# Side-chain choices in a minibinder against a STAS domain protein

The target is a STAS domain-containing protein from Burkholderiales, possibly represented here by a single domain. Its binding site is mostly helical, with neighbouring loops, and mixes hydrophobic and polar side chains.

Target sequence: MVLQDQELNLRNAVSVSEAGLRAIHAGDDIIDMTALESVDSSAVAVMLAWQRRAQATNRKLRFVGVSSSLFSLISLYGLTDFFHLSASIQAERH

Starting minibinder, 85 residues: SEVMRRALVVLTAILAWKHELAESGKPLTPEEKRALAAFARIAVKFFKDGPENVERDFERVVDSLSPGLRRQVEDIYERAERRAQ

Predicted structure:
């Protein structure tokens, strides 16, 4: 699934979460987060919900295009090894 | 789902509180360490069992805190809940 939202926060977290759950249910194993420009702790909470769904159905879920700010939040929370992350090196250099 | 929404608010608040404590640069008190450990167990249970007990378990931990710390955590939770509107 390619996330179209530029923001992920509590105002849209439920809607974004549900869209990702539907995509995982339909067989997607990649979440492209490249479009996200603004995130907070709710983004990590949503990722936990997605990872739980994928693990419950024996799917490997990959998160690609993870910004440096989102990666920093995940690292601060001690969850880096919990997710399969592929950072966008080009996006981080900007 | 309403139960998932409530769980996401709690998890966001727990993570935001951990972030604020880390940003303060102050050493954690023993009570703060215990509360963070209890909240981490809530996140693990959410991952293993889903959203059903997250809010109840959070309320139990918050109710066990000293009054000053309880107000601090409740303030973070209330800010997260307002943003969810």
């Amino acid at each position: 699934m390619v996330l179209q939202d530029q923001e992920l926060n509590l105002r849209n977290a439920v809607s974004v979460s549900e869209a990702g759950l539907r995509a995982i249910h339909a067989g997607d194993d990649i979440i492209d987060m490249t479009a996200l420009e603004s995130v907070d702790s709710s983004a990590v909470a949503v990722m936990l919900a997605w990872q739980r769904r994928a693990q419950a159905t024996n799917r490997k879920l990959r998160f690609v295009g993870v910004s440096s700010s989102l990666f920093s939040l995940i690292s601060l929370y001690g969850l880096t090894d919990f997710f399969h992350l592929s950072a966008s090196i080009q996006a981080e250099r900007h | 789902s309403e139960v998932m929404r409530r769980a996401l608010v709690v998890l966001t608040a727990i993570l935001a509180w951990k972030h604020e404590l880390a940003e303060s640069g102050k050493p954690l008190t023993p009570e703060e360490k215990r509360a963070l450990a209890a909240f981490a167990r809530i996140a693990v249970k959410f991952f293993k069992d889903g959203p059903e007990n997250v809010e109840r378990d959070f309320e139990r931990v918050v109710d066990s805190l000293s009054p000053g710390l309880r107000r601090q955590v409740e303030d973070i939770y209330e800010r997260a809940e307002r943003r969810a509107q």

All structures and binding effects described here are computed predictions, not experimental measurements. Each round changes binder residues in the parent, the best design so far, and compares the variant with it.

## 1. Phe47→Leu/Arg83→Ala

With Phe47→Leu/Arg83→Ala in place, the modelled binder appears to outbind the parent. In helix 2, Leu47 keeps the ring's contacts with target Gln51, Arg52 and Phe82 but trades Gln55 for Leu48, a natural aliphatic partner. In helix 4, Ala83 still touches target Leu10 but loses a backbone hydrogen bond to Arg11. Both changes carry forward, though this round cannot separate their effects.

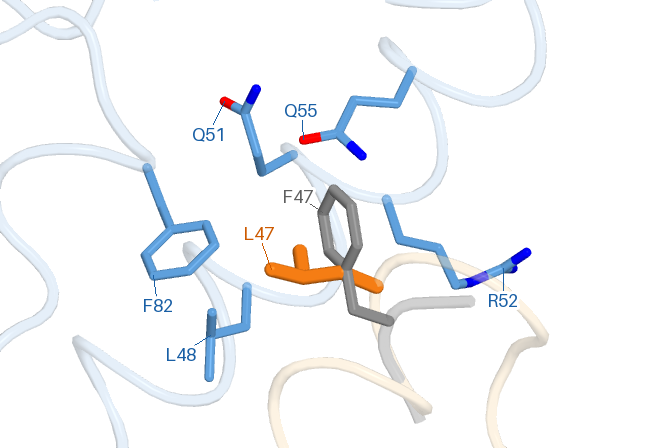
Phe47→Leu, with the old side chain gray, the new one orange, and target Leu48, Gln51, Arg52, Gln55 and Phe82 blue. Only one of the repeated predictions is pictured each time, with dashes for its possible hydrogen bonds; only those that persist from model to model count as bonds in the text.

## 2. Phe46→Leu/Ala83→Ser

The Phe46→Leu/Ala83→Ser variant is predicted to show weaker binding than the parent. Binder Phe46 spans target Leu48, Ala49 and Arg52, whereas leucine reaches only Arg52, adding a backbone hydrogen bond there. Ser83 retains the contact with target Leu10. Lost hydrophobic coverage is a plausible cause, and the pair is dropped.

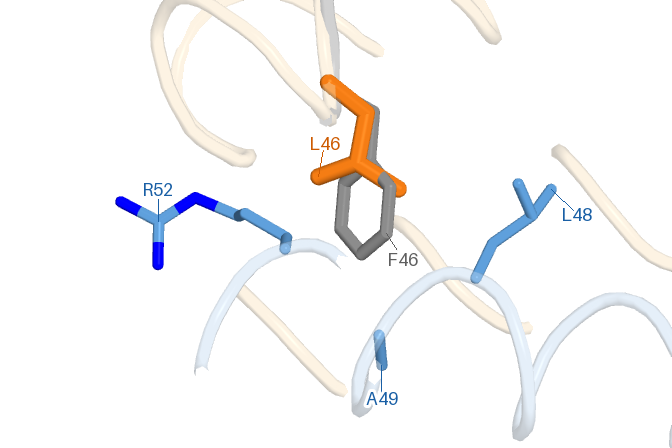
Phe46→Leu beside target Leu48, Ala49 and Arg52.

## 3. Thr12→Phe/Ala84→Leu

With Thr12→Phe/Ala84→Leu, the binder is expected to bind less tightly. In helix 1, Phe12 meets target Leu10, Ser41 and Ser42, as threonine does, while loop residue 84 shifts from target Leu10 to Val14. Binder Ser1 and Leu8 also lose contacts. Either a crowded ring or the shifted loop could be responsible, and neither change is kept.

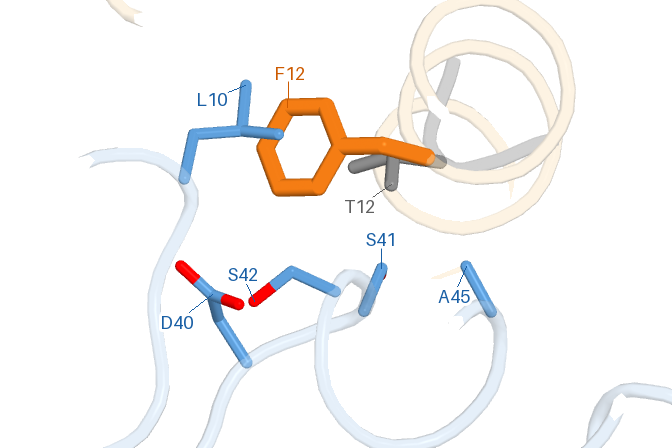
Thr12→Phe among target Leu10, Ser41, Ser42 and Ala45.

## 4. Thr12→Ile

The predicted affinity conferred by Thr12→Ile exceeds that of the parent. Isoleucine keeps threonine's branched shape, rests against target Leu10 and Ser42, and makes a backbone hydrogen bond to Ser41. Binder Leu15 gains target Ala45, so better nonpolar packing may outweigh contacts lost at binder Ser1 and Ala84. Ile12 carries forward.

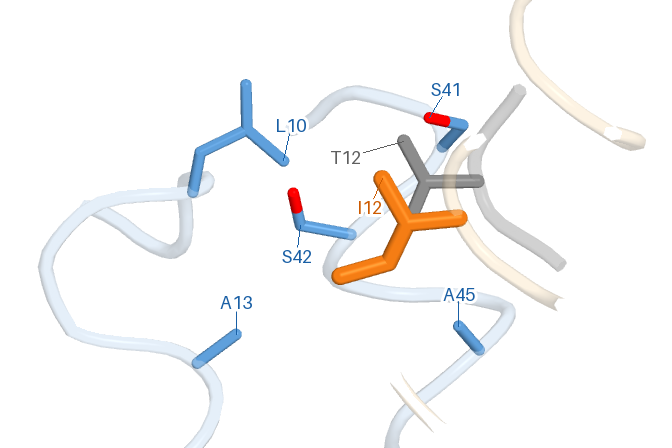
Thr12→Ile near target Leu10, Ala13, Ser41 and Ser42.

## 5. Ala84→Met

After Ala84→Met, the binder is predicted to hold the target far more tightly than the parent does. Alanine only grazes target Leu10 and Val14, while methionine settles against Leu10. Its long, flexible chain probably bridges a gap that a methyl group cannot. Binder Leu11 also gains target Leu48, although binder Leu8 loses Val14. Met84 is kept.

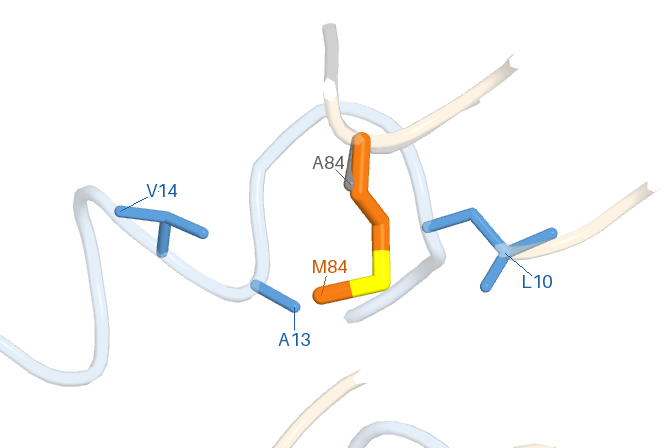
Ala84→Met with target Leu10, Ala13 and Val14.

## 6. Lys18→Leu/Phe46→Tyr

With Lys18→Leu/Phe46→Tyr present, the binder's computed hold loosens greatly. Leu18 in helix 1 touches target Leu76 and Tyr77 but cannot supply lysine's hydrogen bond to the Tyr77 backbone. Tyr46 keeps phenylalanine's partners while bringing a hydroxyl into partly nonpolar surroundings. Either could be costly, and the parent stays.

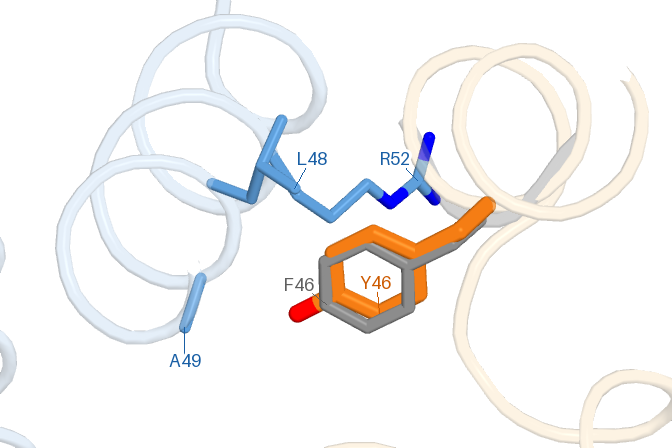
Phe46→Tyr against target Leu48, Ala49 and Arg52.

## 7. Ala22→Met

With Ala22→Met in place, the binder appears to match the parent in predicted binding. Both side chains contact only target Leu76 from helix 1, so the extra length seems to add little. Ala22 remains.

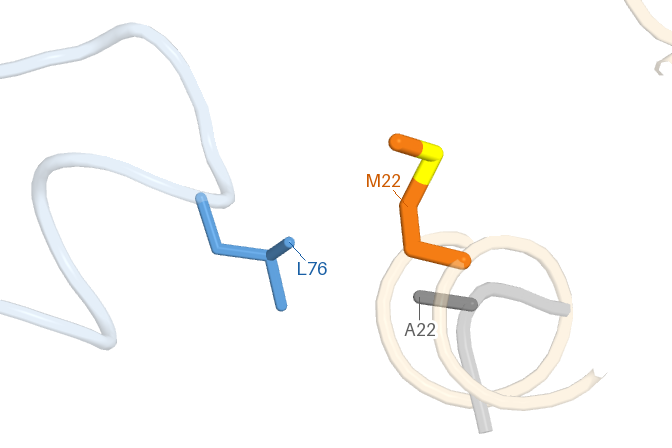
Ala22→Met next to target Leu76.

## 8. Leu47→Phe

The Leu47→Phe variant is predicted to show far weaker binding than the parent. The ring regains target Gln55 at the expense of Leu48. Binder Leu11 also loses target Leu48, and binder Val44 loses target Phe82, suggesting that the bulk disturbs neighbouring packing. This reversal isolates one change from round 1 and supports leucine, which stays.

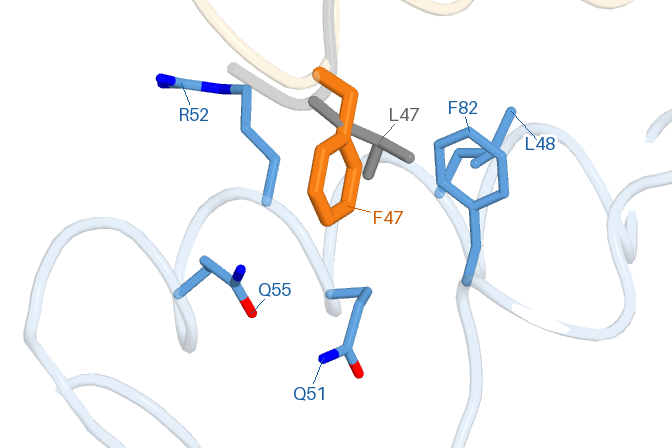
Leu47→Phe among target Leu48, Gln51, Arg52, Gln55 and Phe82.

## 9. Met84→Tyr

With Met84→Tyr, the binder is expected to bind much less tightly. Methionine lies against target Leu10, but tyrosine merely brushes Leu10 and Arg11. A rigid ring presumably cannot follow the surface as a flexible chain does. Met84 is retained.

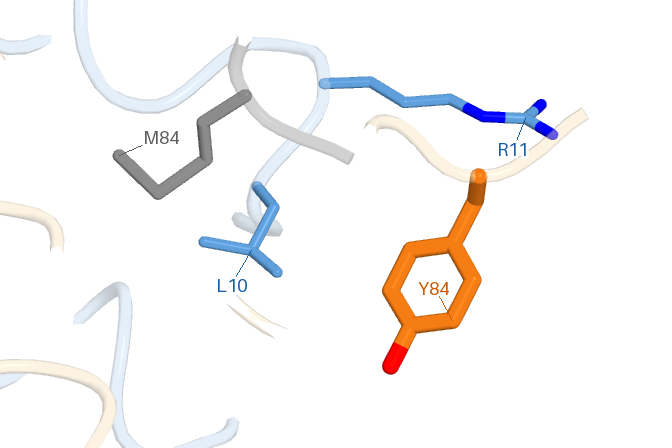
Met84→Tyr near target Leu10 and Arg11, with the old binder laid onto the new pose.

## 10. Ile12→Thr/Asp49→Glu

The computed affinity conferred by Ile12→Thr/Asp49→Glu exceeds the parent's. Thr12 keeps target Ser42 and the backbone hydrogen bond to Ser41 but gives up Leu10 and Ala45. Binder residue 49, in helix 2, scarcely reaches target Arg52 in either form, yet binder Leu47 and Lys48 gain backbone hydrogen bonds to that arginine.

Since round 4 favors isoleucine in an earlier parent, better seating of helix 2 may explain the gain, but neither change is isolated here. Both carry forward.

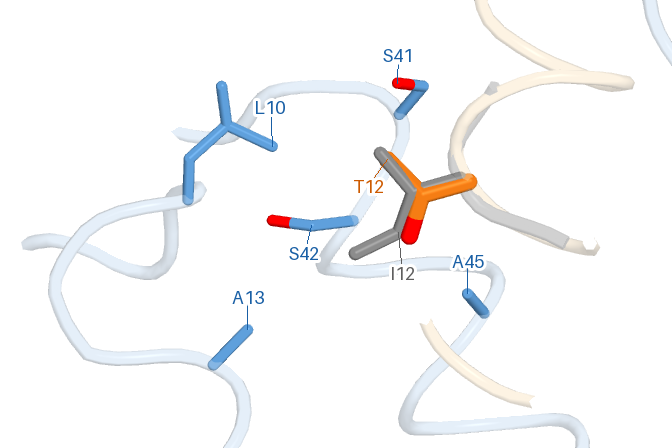
Ile12→Thr beside target Leu10, Ser41, Ser42 and Ala45.

## 11. Ala22→Ile

After Ala22→Ile, the modelled binder holds on about as tightly as the parent does. The branched side chain still meets only target Leu76, and a new contact between binder His19 and target Tyr77 brings no evident benefit. The change is not kept.

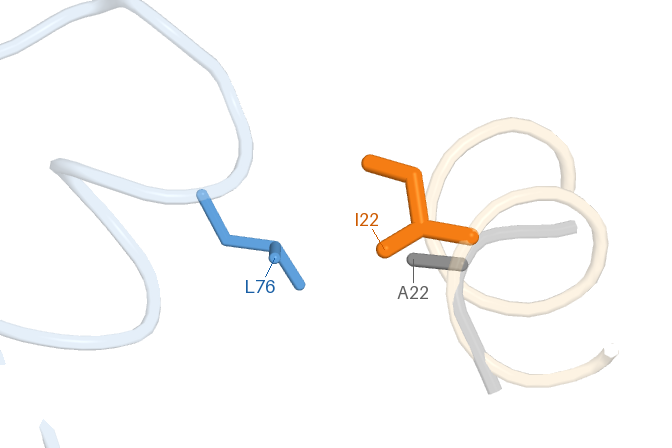
Ala22→Ile alongside target Leu76.

## 12. Ala83→Met

With Ala83→Met present, the binder's hold is predicted to stay about the same. Methionine adds target Arg11 to the existing Leu10 contact, perhaps gaining too little to pay for ordering a flexible chain. Ala83 stays.

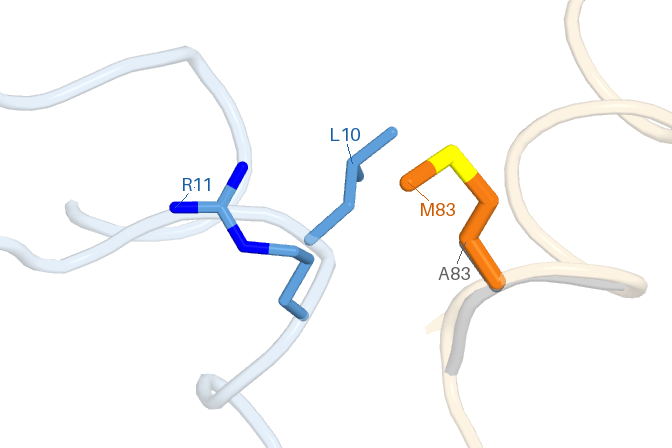
Ala83→Met with target Leu10 and Arg11.

## 13. Leu15→Val/Ala22→Leu

With Leu15→Val/Ala22→Leu in place, the modelled binder appears to underperform the parent. Leu15 in helix 1 covers target Val44, Ala45 and Tyr77. The shorter valine exchanges Ala45 for Ser41, and binder Thr12 loses its hydrogen bond to that serine. Leu22 still touches target Leu76. Because position 22 tolerates other large residues, poorer filling at 15 is the likelier cause. Both changes are dropped.

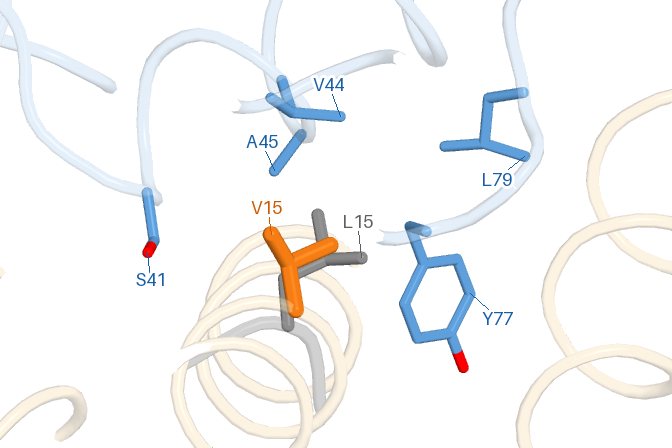
Leu15→Val among target Ser41, Val44, Ala45 and Tyr77.

## 14. Ala80→Val

The Ala80→Val variant is predicted to bind on par with the parent. This helix 4 position only skims target Leu10 with either side chain. Binder Thr12 again loses its hydrogen bond to target Ser41, suggesting that this bond is not decisive. The parent is unchanged.

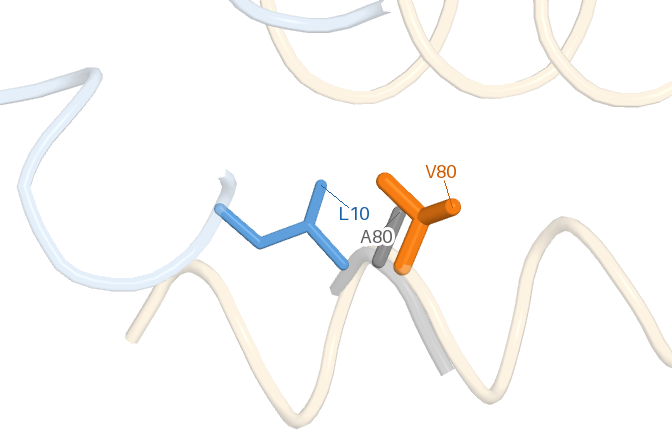
Ala80→Val near target Leu10.

## 15. Met4→Glu/Glu59→Arg

With Met4→Glu/Glu59→Arg, the binder is expected to bind about as tightly. In helix 1, residue 4 swaps nonpolar contact with target Ala49 for a salt bridge to Arg53, possibly an even trade given the cost of desolvating charges. Residue 59 in helix 3 makes no lasting target contact either way. Neither change is adopted.

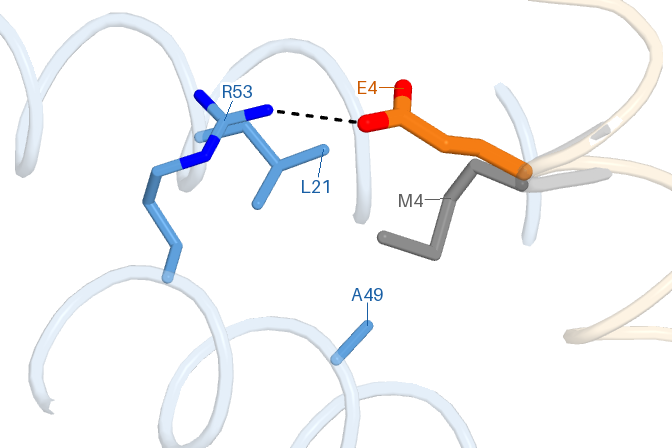
Met4→Glu with target Leu21, Ala49 and Arg53.

## 16. Leu15→Lys/Ala22→Met

The predicted affinity conferred by Leu15→Lys/Ala22→Met trails the parent's by a wide margin. The variant cannot be placed reliably on the target, so its contacts are unknown. Met22 alone is neutral in round 7, which points to Lys15: it would put a charge where leucine meets the hydrophobic surface of target Val44, Ala45 and Tyr77. The pair is discarded.

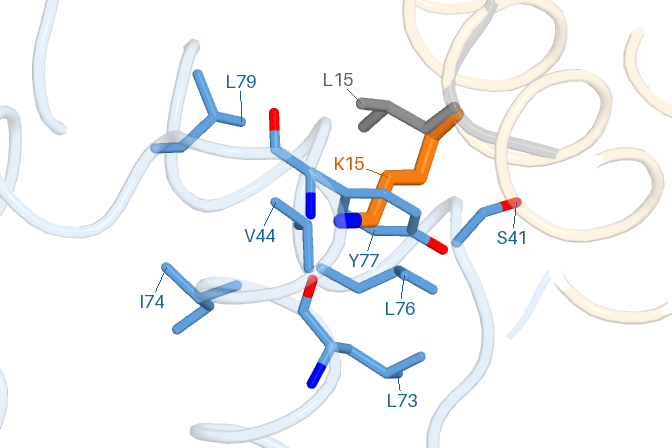
Leu15→Lys near target Val44, Leu73, Tyr77 and Leu79, with the variant laid onto the earlier design's pose.

## 17. Val44→Ile/Glu49→Asp

After Val44→Ile/Glu49→Asp, the binder is computed to hold on about as tightly as the parent. Both helix 2 changes are conservative: Ile44 keeps target Phe82, and Asp49 stays at the fringe of target Arg52. Unless isoleucine masks a loss, this cautions against crediting Glu49 alone for round 10. The parent stands.

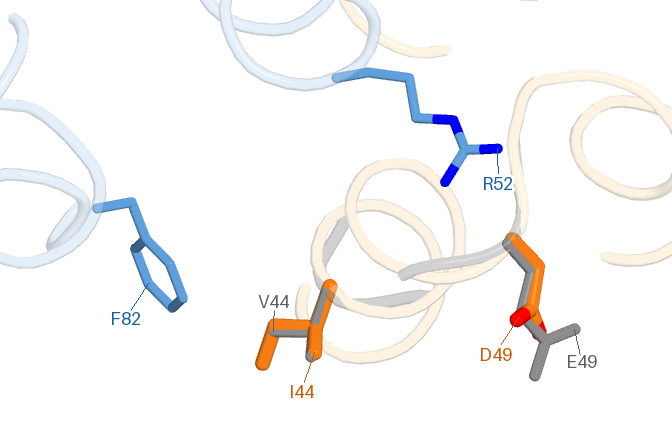
Val44→Ile/Glu49→Asp beside target Arg52 and Phe82.

## 18. His19→Glu

With His19→Glu present, the binder's predicted hold remains about level. Glutamate preserves this helix 1 contact with target Leu76 and adds a hydrogen bond to Tyr77, which may simply replace one made with water. His19 stays.

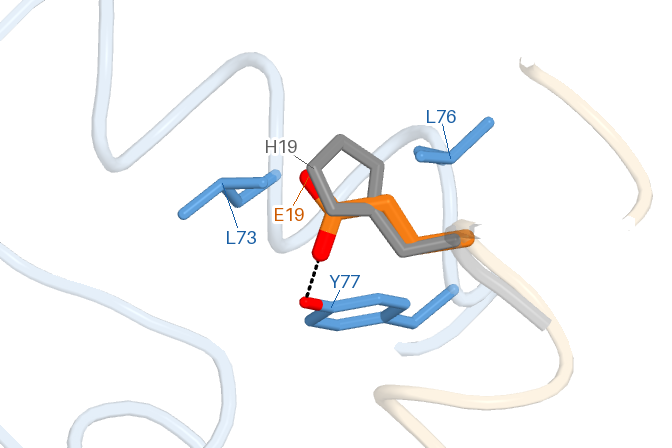
His19→Glu near target Leu73, Leu76 and Tyr77.

## What the target wants from a binder

The best design is the round 10 variant, predicted to bind far more tightly than the start. Its net changes are Phe47→Leu/Asp49→Glu/Arg83→Ala/Ala84→Met.

Final sequence: SEVMRRALVVLTAILAWKHELAESGKPLTPEEKRALAAFARIAVKFLKEGPENVERDFERVVDSLSPGLRRQVEDIYERAERAMQ

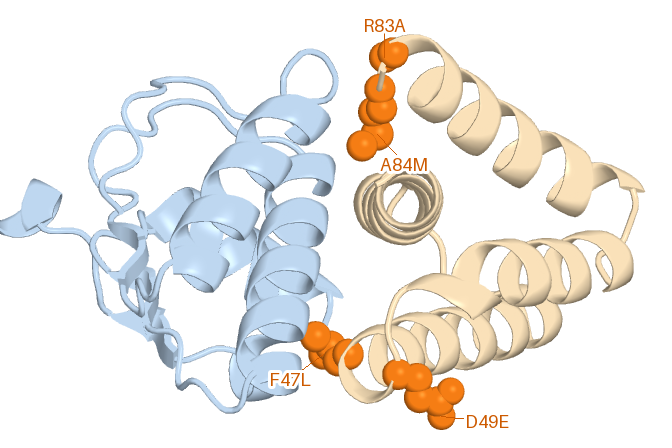
The final complex, with the target pale blue, the binder pale orange and side chains that differ from the start as orange spheres.

The predictions favor hydrophobic side chains of well-matched shape. The clearest cases are binder Leu47 against target Leu48 and Phe82, and flexible Met84 against target Leu10. Paired changes suggest, less directly, keeping Leu15 on target Val44, Ala45 and Tyr77, Phe46 across target Leu48, Ala49 and Arg52, and Lys18 as a donor to the target Tyr77 backbone. Binder position 12 accommodates threonine or isoleucine, depending on context.

The same predictions argue against aromatic rings at binder positions 47 and 84, and probably against charge or a shorter chain at 15. Extra bulk at 22, 80 or 83 and new polar interactions from 4 or 19 are tolerated, but bring no computed gain.